Redesigning a minibinder against a DUF7352 protein

The target was a DUF7352 domain-containing protein from Bacillales, or possibly one domain of it.

Target sequence: MNNTIWKYVLKAGTLNEIDMPFGCELLSVETQGEDIVIYALVNTKEDKQQKVEVRTYGTGHDIDTNLTNGYKFLGTANLQAQSLMFHVFYKKTSTSH

Starting minibinder: NNLSPRERPLLSARAGDSRLIRFFRRAIAAGKLSGDEEETARENVRALQRAFRRSLRQFRALQ

Predicted structure:
Amino acid sequence: MNNTIWKYVLKAGTLNEIDMPFGCELLSVETQGEDIVIYALVNTKEDKQQKVEVRTYGTGHDIDTNLTNGYKFLGTANLQAQSLMFHVFYKKTSTSH
Amino acid sequence: NNLSPRERPLLSARAGDSRLIRFFRRAIAAGKLSGDEEETARENVRALQRAFRRSLRQFRALQ
């Protein structure tokens, strides 16, 4: 087992769907420049992938019922250039047991 | 109200934390969540409460 931390840069928009090695553990979210990035602990020898759905909500934006469907709060990211704070949630949707 | 560039995001974060806490608590109270969904919602409330306290401490440190 080779556990390593990988960085994933989020695309603009509320929903990001990211393929990660199966069994990944979401660690944190932060801002790097104008990007929101997330870090995950992954096993680099794991060939099986799982989809991770990441949802971001800026302050004052509509909160939808998707958040009660298994999404976990990961953290907040401050995009200072926009004077906005984003709350970031994720859900692992792998079909593996 | 004249907030500095460092203060404005902290107040925004606190407002967002409060809105999300209320959202999850209402969903739990409505009784329509599965057991797993309710457990996750309760975990989210606790995590958001921690984030709220952190933002408050950071805001006060700028005063």

All structures and binding effects described here were predicted by computer, not measured in a laboratory.

The first mutant changed the binder's proline 9 to phenylalanine, serine 12 to lysine and threonine 40 to phenylalanine. Here the mutations together kept predicted binding about steady. Phe9 lay against the target's Asn78 and Met85, and Phe40 against its Gly70 and Lys72, so the larger rings found no new partners. Lys12 gave up the serine's contacts with the target's Thr59 and Met85 and hydrogen-bonded to the backbone of its Ser83, while the backbone of binder Asp17 gained a bond to target His87. The starting design remained the template, the base for further mutations.

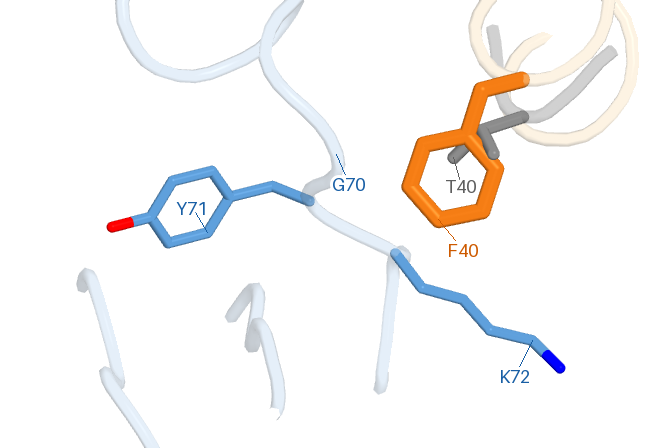
Threonine 40 to phenylalanine beside the target's Gly70, Tyr71 and Lys72, with the old side chain in gray, the new one in orange and target residues in blue. The close-ups each come from a single predicted structure, whose polar contacts are dashed; the text counts only contacts that most of the models share.

Introducing proline 9 to threonine on its own was predicted to raise binding. In the binder's first helix, the proline had rested on the target's Asn78 and Met85. Threonine still packed against Asn78 and added a hydrogen bond to it. Unlike proline, it also has a backbone NH to offer the helix, so the gain could have come from local geometry as well as the new contact. This mutant became the template.

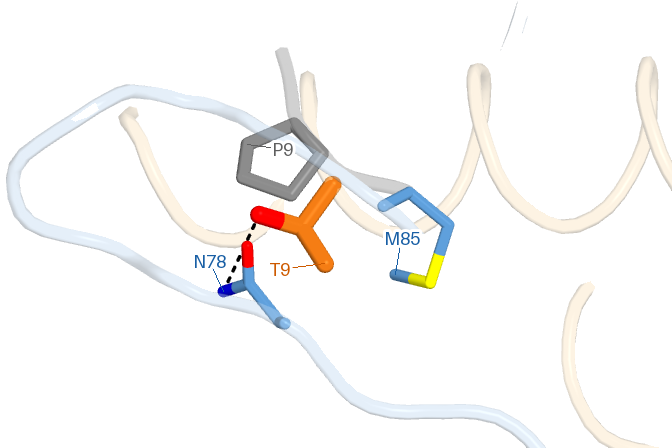
Proline 9 to threonine, with the target's Asn78 and Met85.

With alanine 51 changed to phenylalanine, predicted affinity fell far below the template's. The alanine, in the binder's second helix, had only grazed the target's Phe73, whereas the new ring pressed against both Phe73 and Thr76. More contact did not make a better design, perhaps because a bulky group here kept the helix from settling against the target's strands. Ala51 stayed.

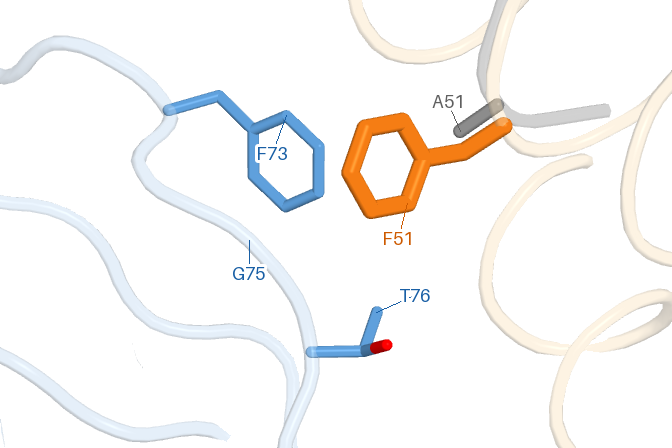
Alanine 51 to phenylalanine, with the target's Phe73, Gly75 and Thr76.

It seemed from the prediction that phenylalanine 23 to isoleucine left affinity lower. From the first helix, the ring had covered the target's Ile63, Leu67 and Thr68, but isoleucine only brushed Ile63 and Thr68. The binder also shifted. Its Ala27 picked up target Thr68, and its Asn44 and Ala47 packed on target Phe73, while its Thr9, Ser12 and Leu33 lost contacts with the target's Asn78, Thr59 and Thr68, respectively. A short, branched side chain probably could not cover this patch as a ring did, and the mutation was dropped.

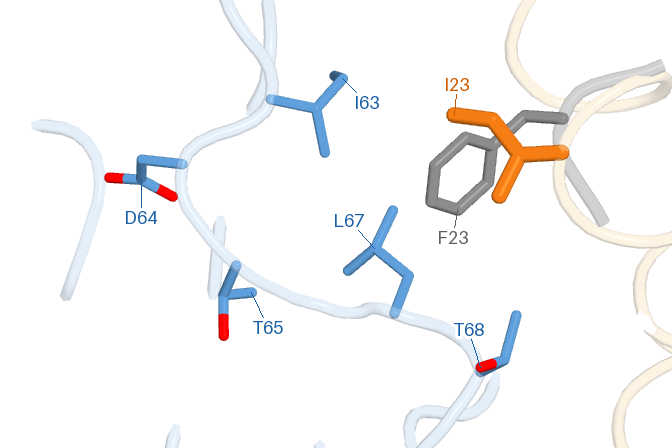
Phenylalanine 23 to isoleucine, with the target's Ile63, Asp64, Leu67 and Thr68.

When leucine 48 to phenylalanine was modeled, the complex was strongly destabilized. This second-helix leucine had packed against the target's Phe73, and the ring reached its Phe89 as well. Elsewhere, though, the binder lost the packing of Thr9 on target Asn78, the bond from Ser12 to target Thr59 and the contact of Glu37 with target Asn69. Those scattered losses suggested that the extra bulk disturbed how the whole binder sat. The template kept its leucine.

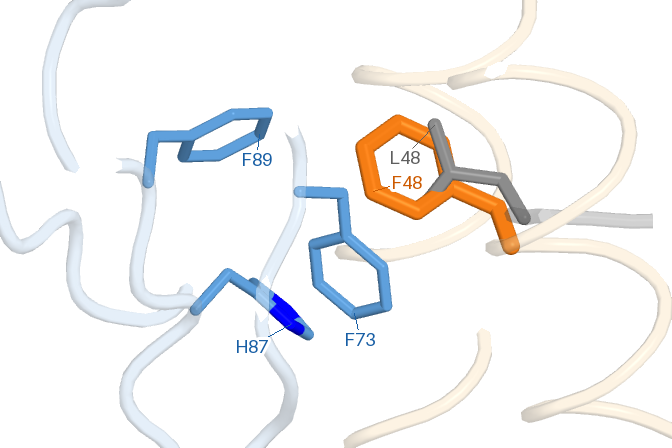
Leucine 48 to phenylalanine, with the target's Phe73, His87 and Phe89.

Here the next mutation, glutamate 37 to glutamine, held predicted binding steady. The second-helix glutamate had leaned on Asn69 in a target loop, and glutamine hydrogen-bonded to it instead. Amides pair readily, but this exchange brought no clear benefit on its own, and the template was unchanged.

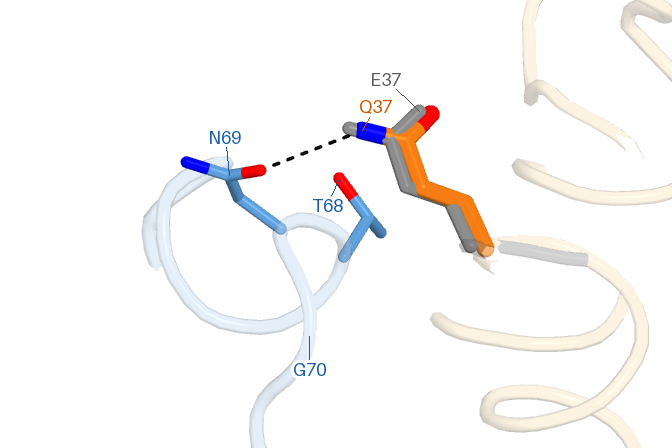
Glutamate 37 to glutamine, with the target's Thr68, Asn69 and Gly70.

Introducing glutamine 49 to glutamate was predicted to leave binding intact. Although it sat next to Leu48 on the binder's second helix, neither side chain made lasting contact with the target. The added negative charge presumably faced solvent, and it was not carried forward.

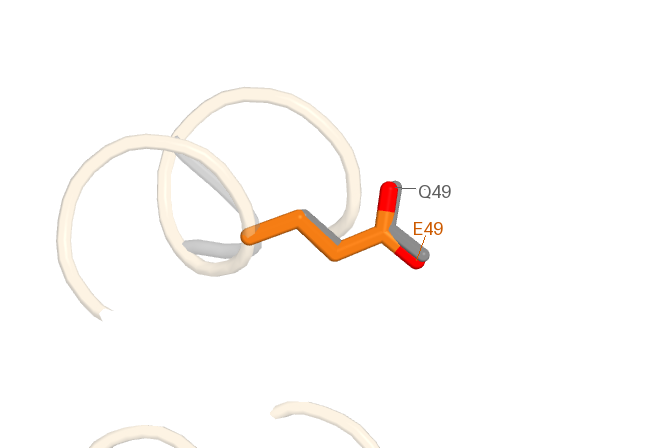
Glutamine 49 to glutamate, with no target residue near enough to be drawn.

For aspartate 17 to tyrosine, predicted affinity improved over the template. The first-helix aspartate had hydrogen-bonded to the target's His87. Tyrosine packed against that histidine and hydrogen-bonded to Thr76 on another target strand. A ring tipped with a hydroxyl likely suited this partly polar surface, since it could both cover it and bond to it without bringing a charge into the interface. Tyr17 joined Thr9 in the new template.

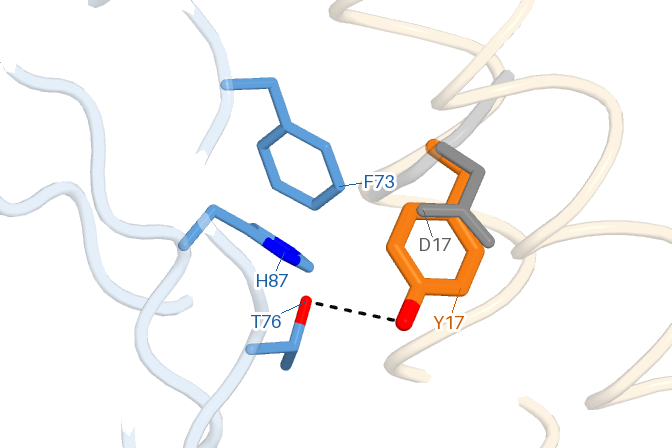
Aspartate 17 to tyrosine, with the target's Phe73, Thr76 and His87.

Phenylalanine 23 to histidine seemed to leave predicted affinity where it was. Histidine kept the packing on the target's Ile63 and Thr68, lost Leu67, and hydrogen-bonded to the backbone of Asp64, which the phenylalanine had simply rested against. Binder Ala27 also gained contact with target Thr68. Set beside the isoleucine result, this suggested that a flat ring mattered more here than hydrophobicity alone. With nothing gained, Phe23 stayed.

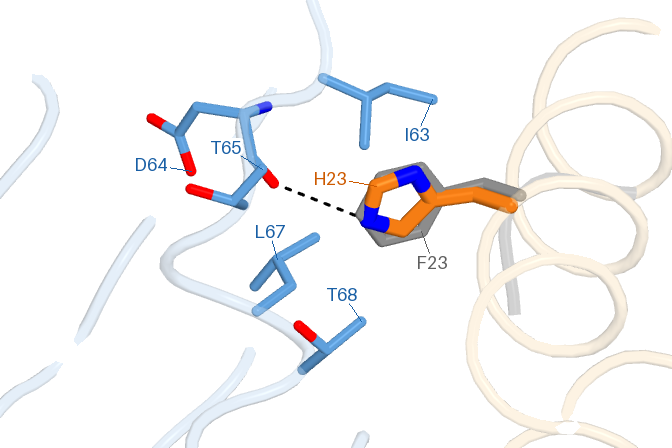
Phenylalanine 23 to histidine, with the target's Ile63, Asp64, Leu67 and Thr68.

When arginine 19 to glutamine was modeled, the complex was essentially unaffected. From the first helix, the arginine had reached a target loop, bonding to the backbone of His61 and lying along Ile63. The shorter glutamine made no persistent contact. The arginine's interactions apparently contributed little, as can happen with a flexible side chain that water competes for, but it remained in the template.

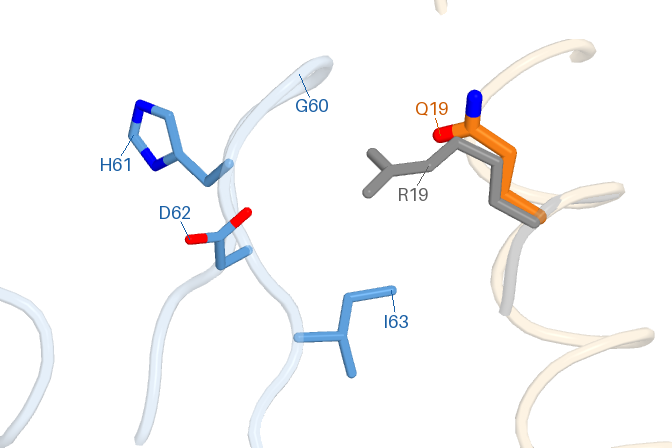
Arginine 19 to glutamine, with the target's Gly60, His61, Asp62 and Ile63.

Here a small chemical change, asparagine 44 to aspartate, lowered predicted binding sharply. The second-helix asparagine had hydrogen-bonded to the backbone of the target's Tyr71 and Phe73 while packing on its Lys72. Aspartate kept the Phe73 bond and the packing but lost Tyr71, and binder Ser12 lost its bond to target Thr59. An amide can both donate and accept hydrogen bonds, which suits an exposed stretch of backbone. A carboxylate can only accept, and probably left a charge facing a backbone oxygen. Asn44 was kept.

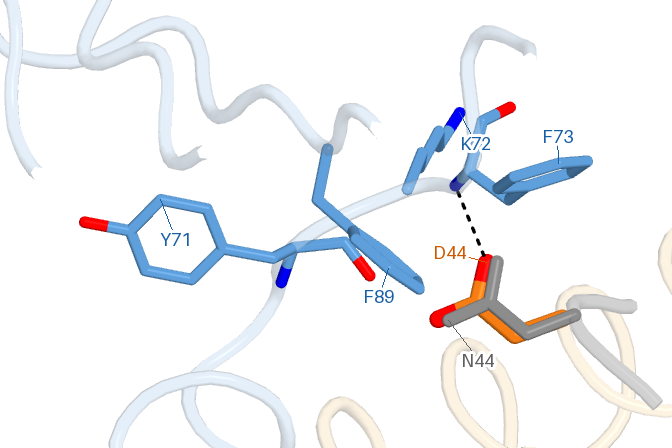
Asparagine 44 to aspartate, with the target's Tyr71, Lys72, Phe73 and Phe89.

Introducing alanine 13 to serine, leucine 33 to glutamine and leucine 48 to aspartate together was predicted to lower binding greatly. In the template, Ala13 had packed on the target's Met85, Leu33 in the binder's loop had just reached target Thr68, and Leu48 had rested on target Phe73. The mutant could not be placed reliably on the target, so there were no new contacts to read. Making nonpolar contact residues polar was a plausible cause, though no single mutation could be blamed. None was kept.

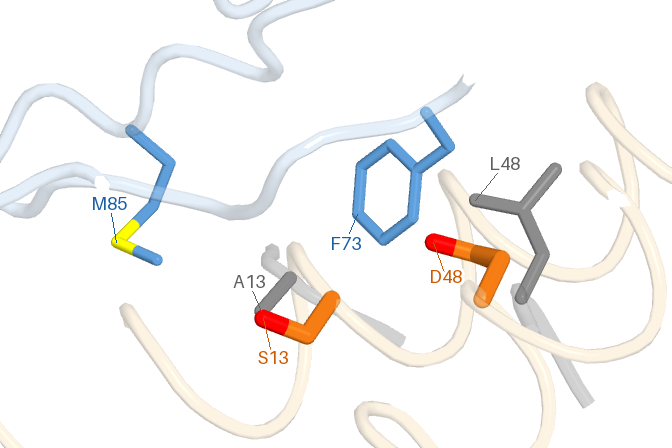
Leucine 48 to aspartate and alanine 13 to serine, laid onto the template's pose, with the target's Phe73 and Met85.

After serine 12 was changed to histidine, the template's predicted affinity was retained. The first-helix serine had hydrogen-bonded to the target's Thr59, while histidine found no stable partner. That bond therefore looked dispensable, in keeping with the earlier mutant carrying Lys12. The template stayed as it was.

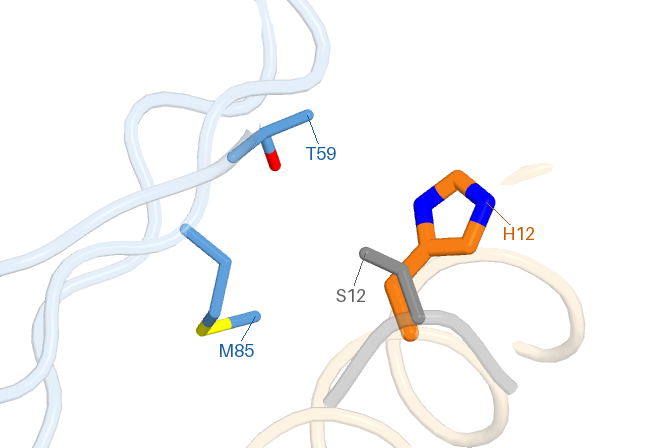
Serine 12 to histidine, with the target's Thr59 and Met85.

It appeared that serine 12 to alanine, arginine 14 to methionine and glutamate 37 to glutamine together left predicted affinity higher. Ala12 traded the bond to the target's Thr59 for packing on its Met85, which binder Thr9 no longer packed against. Gln37 again hydrogen-bonded to target Asn69, and position 14 made no regular target contact before or after. Alanine favors helices and suits a methionine neighbor, so it may have helped. Gln37 had been neutral alone, but the other two mutations were never isolated, so the credit belonged to the set. All three entered the template.

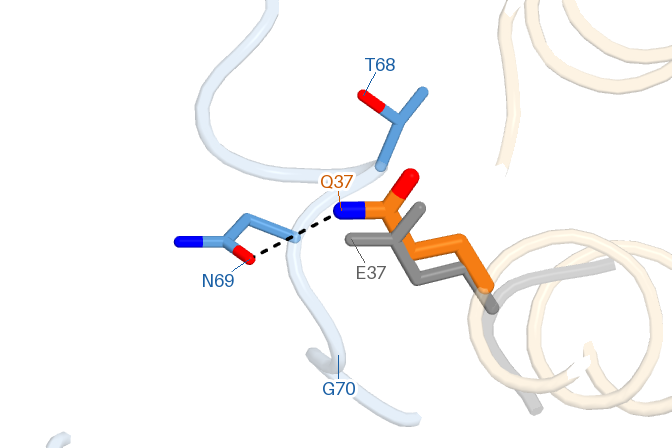
Glutamate 37 to glutamine in the triple mutant, with the target's Thr68, Asn69 and Gly70.

When threonine 9 to valine was modeled, the complex was about as stable as before. By now the threonine only skimmed the target's Asn78, Gln80 and Met85, and the similarly shaped valine packed on Asn78. In this template, at least, the hydroxyl appeared unnecessary, which cautioned against attributing threonine's earlier gain to its hydrogen bond alone. Thr9 stayed.

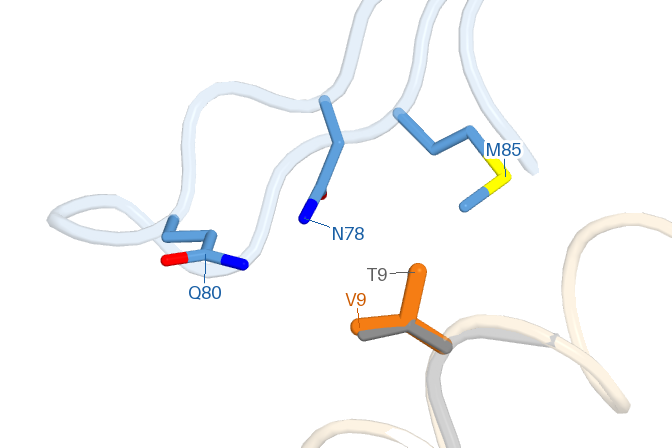
Threonine 9 to valine, with the target's Asn78, Gln80 and Met85.

Here alanine 13 to leucine, asparagine 44 to glutamine and alanine 47 to threonine together cut predicted binding steeply. Ala13 had sat on the target's Met85, Asn44 had bonded to the backbone of its Tyr71 and Phe73, and Ala47 had lightly touched that same Phe73. No trustworthy bound arrangement emerged for the mutant. Each replacement was larger, so crowding was possible, and glutamine may have held its amide too far out to meet the backbone. These effects could not be separated, and the mutant was set aside.

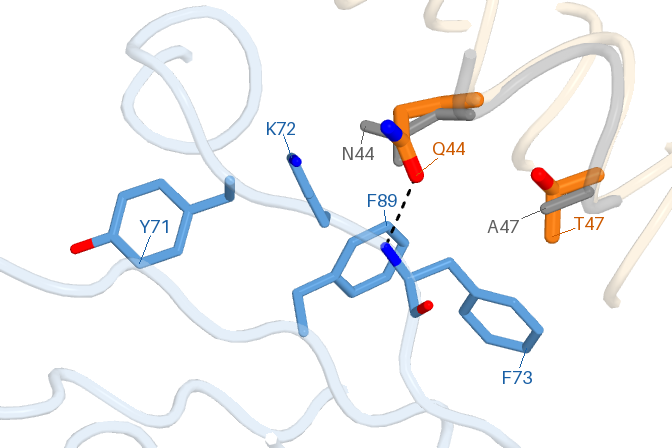
Asparagine 44 to glutamine and alanine 47 to threonine, with the target's Tyr71, Lys72, Phe73 and Phe89.

Introducing phenylalanine 23 to tyrosine, leucine 48 to tyrosine and alanine 51 to lysine was predicted to weaken binding severely. Tyr23 left the target's Ile63 and Asp64, bonded to its Asn66 and the backbone of Leu67, and packed on Leu67 and Thr68. Tyr48 spread from target Phe73 onto Phe89 and His87, hydrogen-bonding to the histidine, and Lys51 lay on target Phe73 and Thr76. The binder's Glu43 gained a salt bridge to target Lys72, and its Ala27 reached target Thr68. However, binder Tyr17 lost its hold on target Thr76 while picking up Met85, and binder Arg19 lost its bond to target His61. Bulk at 48 and 51 had each been costly alone and may have been again, though this mutant could not isolate the cause. It was not adopted.

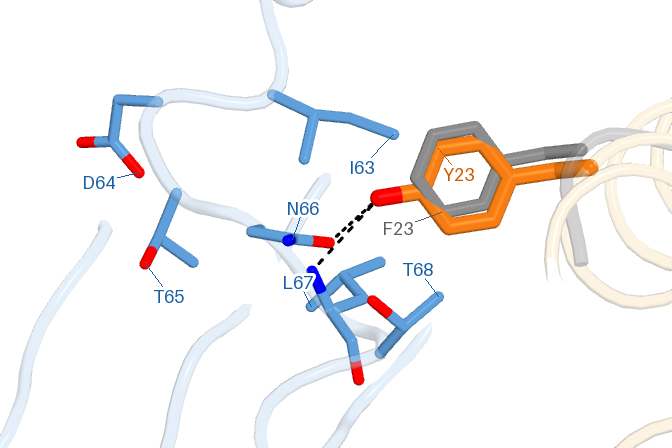
Phenylalanine 23 to tyrosine, with the target's Ile63, Asp64, Asn66, Leu67 and Thr68.

The best design overall carried proline 9 to threonine, serine 12 to alanine, arginine 14 to methionine, aspartate 17 to tyrosine and glutamate 37 to glutamine. It was predicted to bind far better than the starting design, with a confidently modeled interface.

Final sequence: NNLSPRERTLLAAMAGYSRLIRFFRRAIAAGKLSGDQEETARENVRALQRAFRRSLRQFRALQ

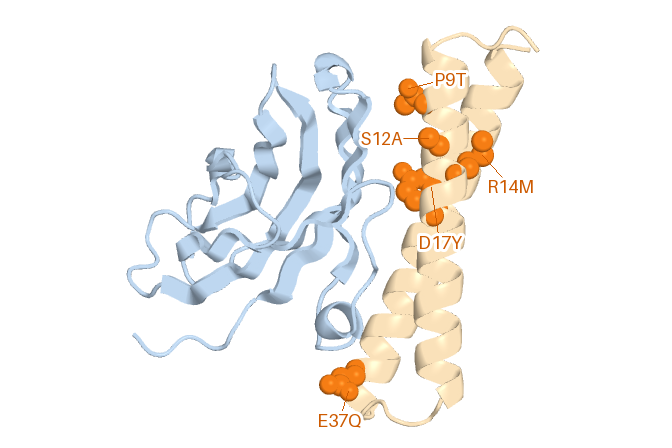
The whole final complex, with the target in pale blue, the binder in pale orange and the side chains that differ from the start as orange spheres.

For this target, the predictions favored a first helix with tyrosine at 17 to span the target's Thr76 and His87, and a flat ring, phenylalanine or histidine, at 23 over its Ile63 and Thr68. The binder's Leu20 and Phe24 covered the nonpolar patch formed by the target's Ile63, Leu67 and Phe89, though neither was varied. Small side chains suited the region around the target's Asn78 and Met85, with threonine or valine at 9 and alanines at 12 and 13, although the evidence for those alanines came from combined mutations.

On the second helix, the predictions favored asparagine at 44 to pair with the target's backbone at Tyr71 and Phe73, along with leucine at 48 and alanine at 51 beside the Phe73 ring. Binder positions 12, 19, 37 and 49 tolerated the changes tried. The changes to avoid were aspartate at 44, isoleucine at 23 and extra bulk at 48 or 51, where larger side chains touched more of the target yet were predicted to bind much less well.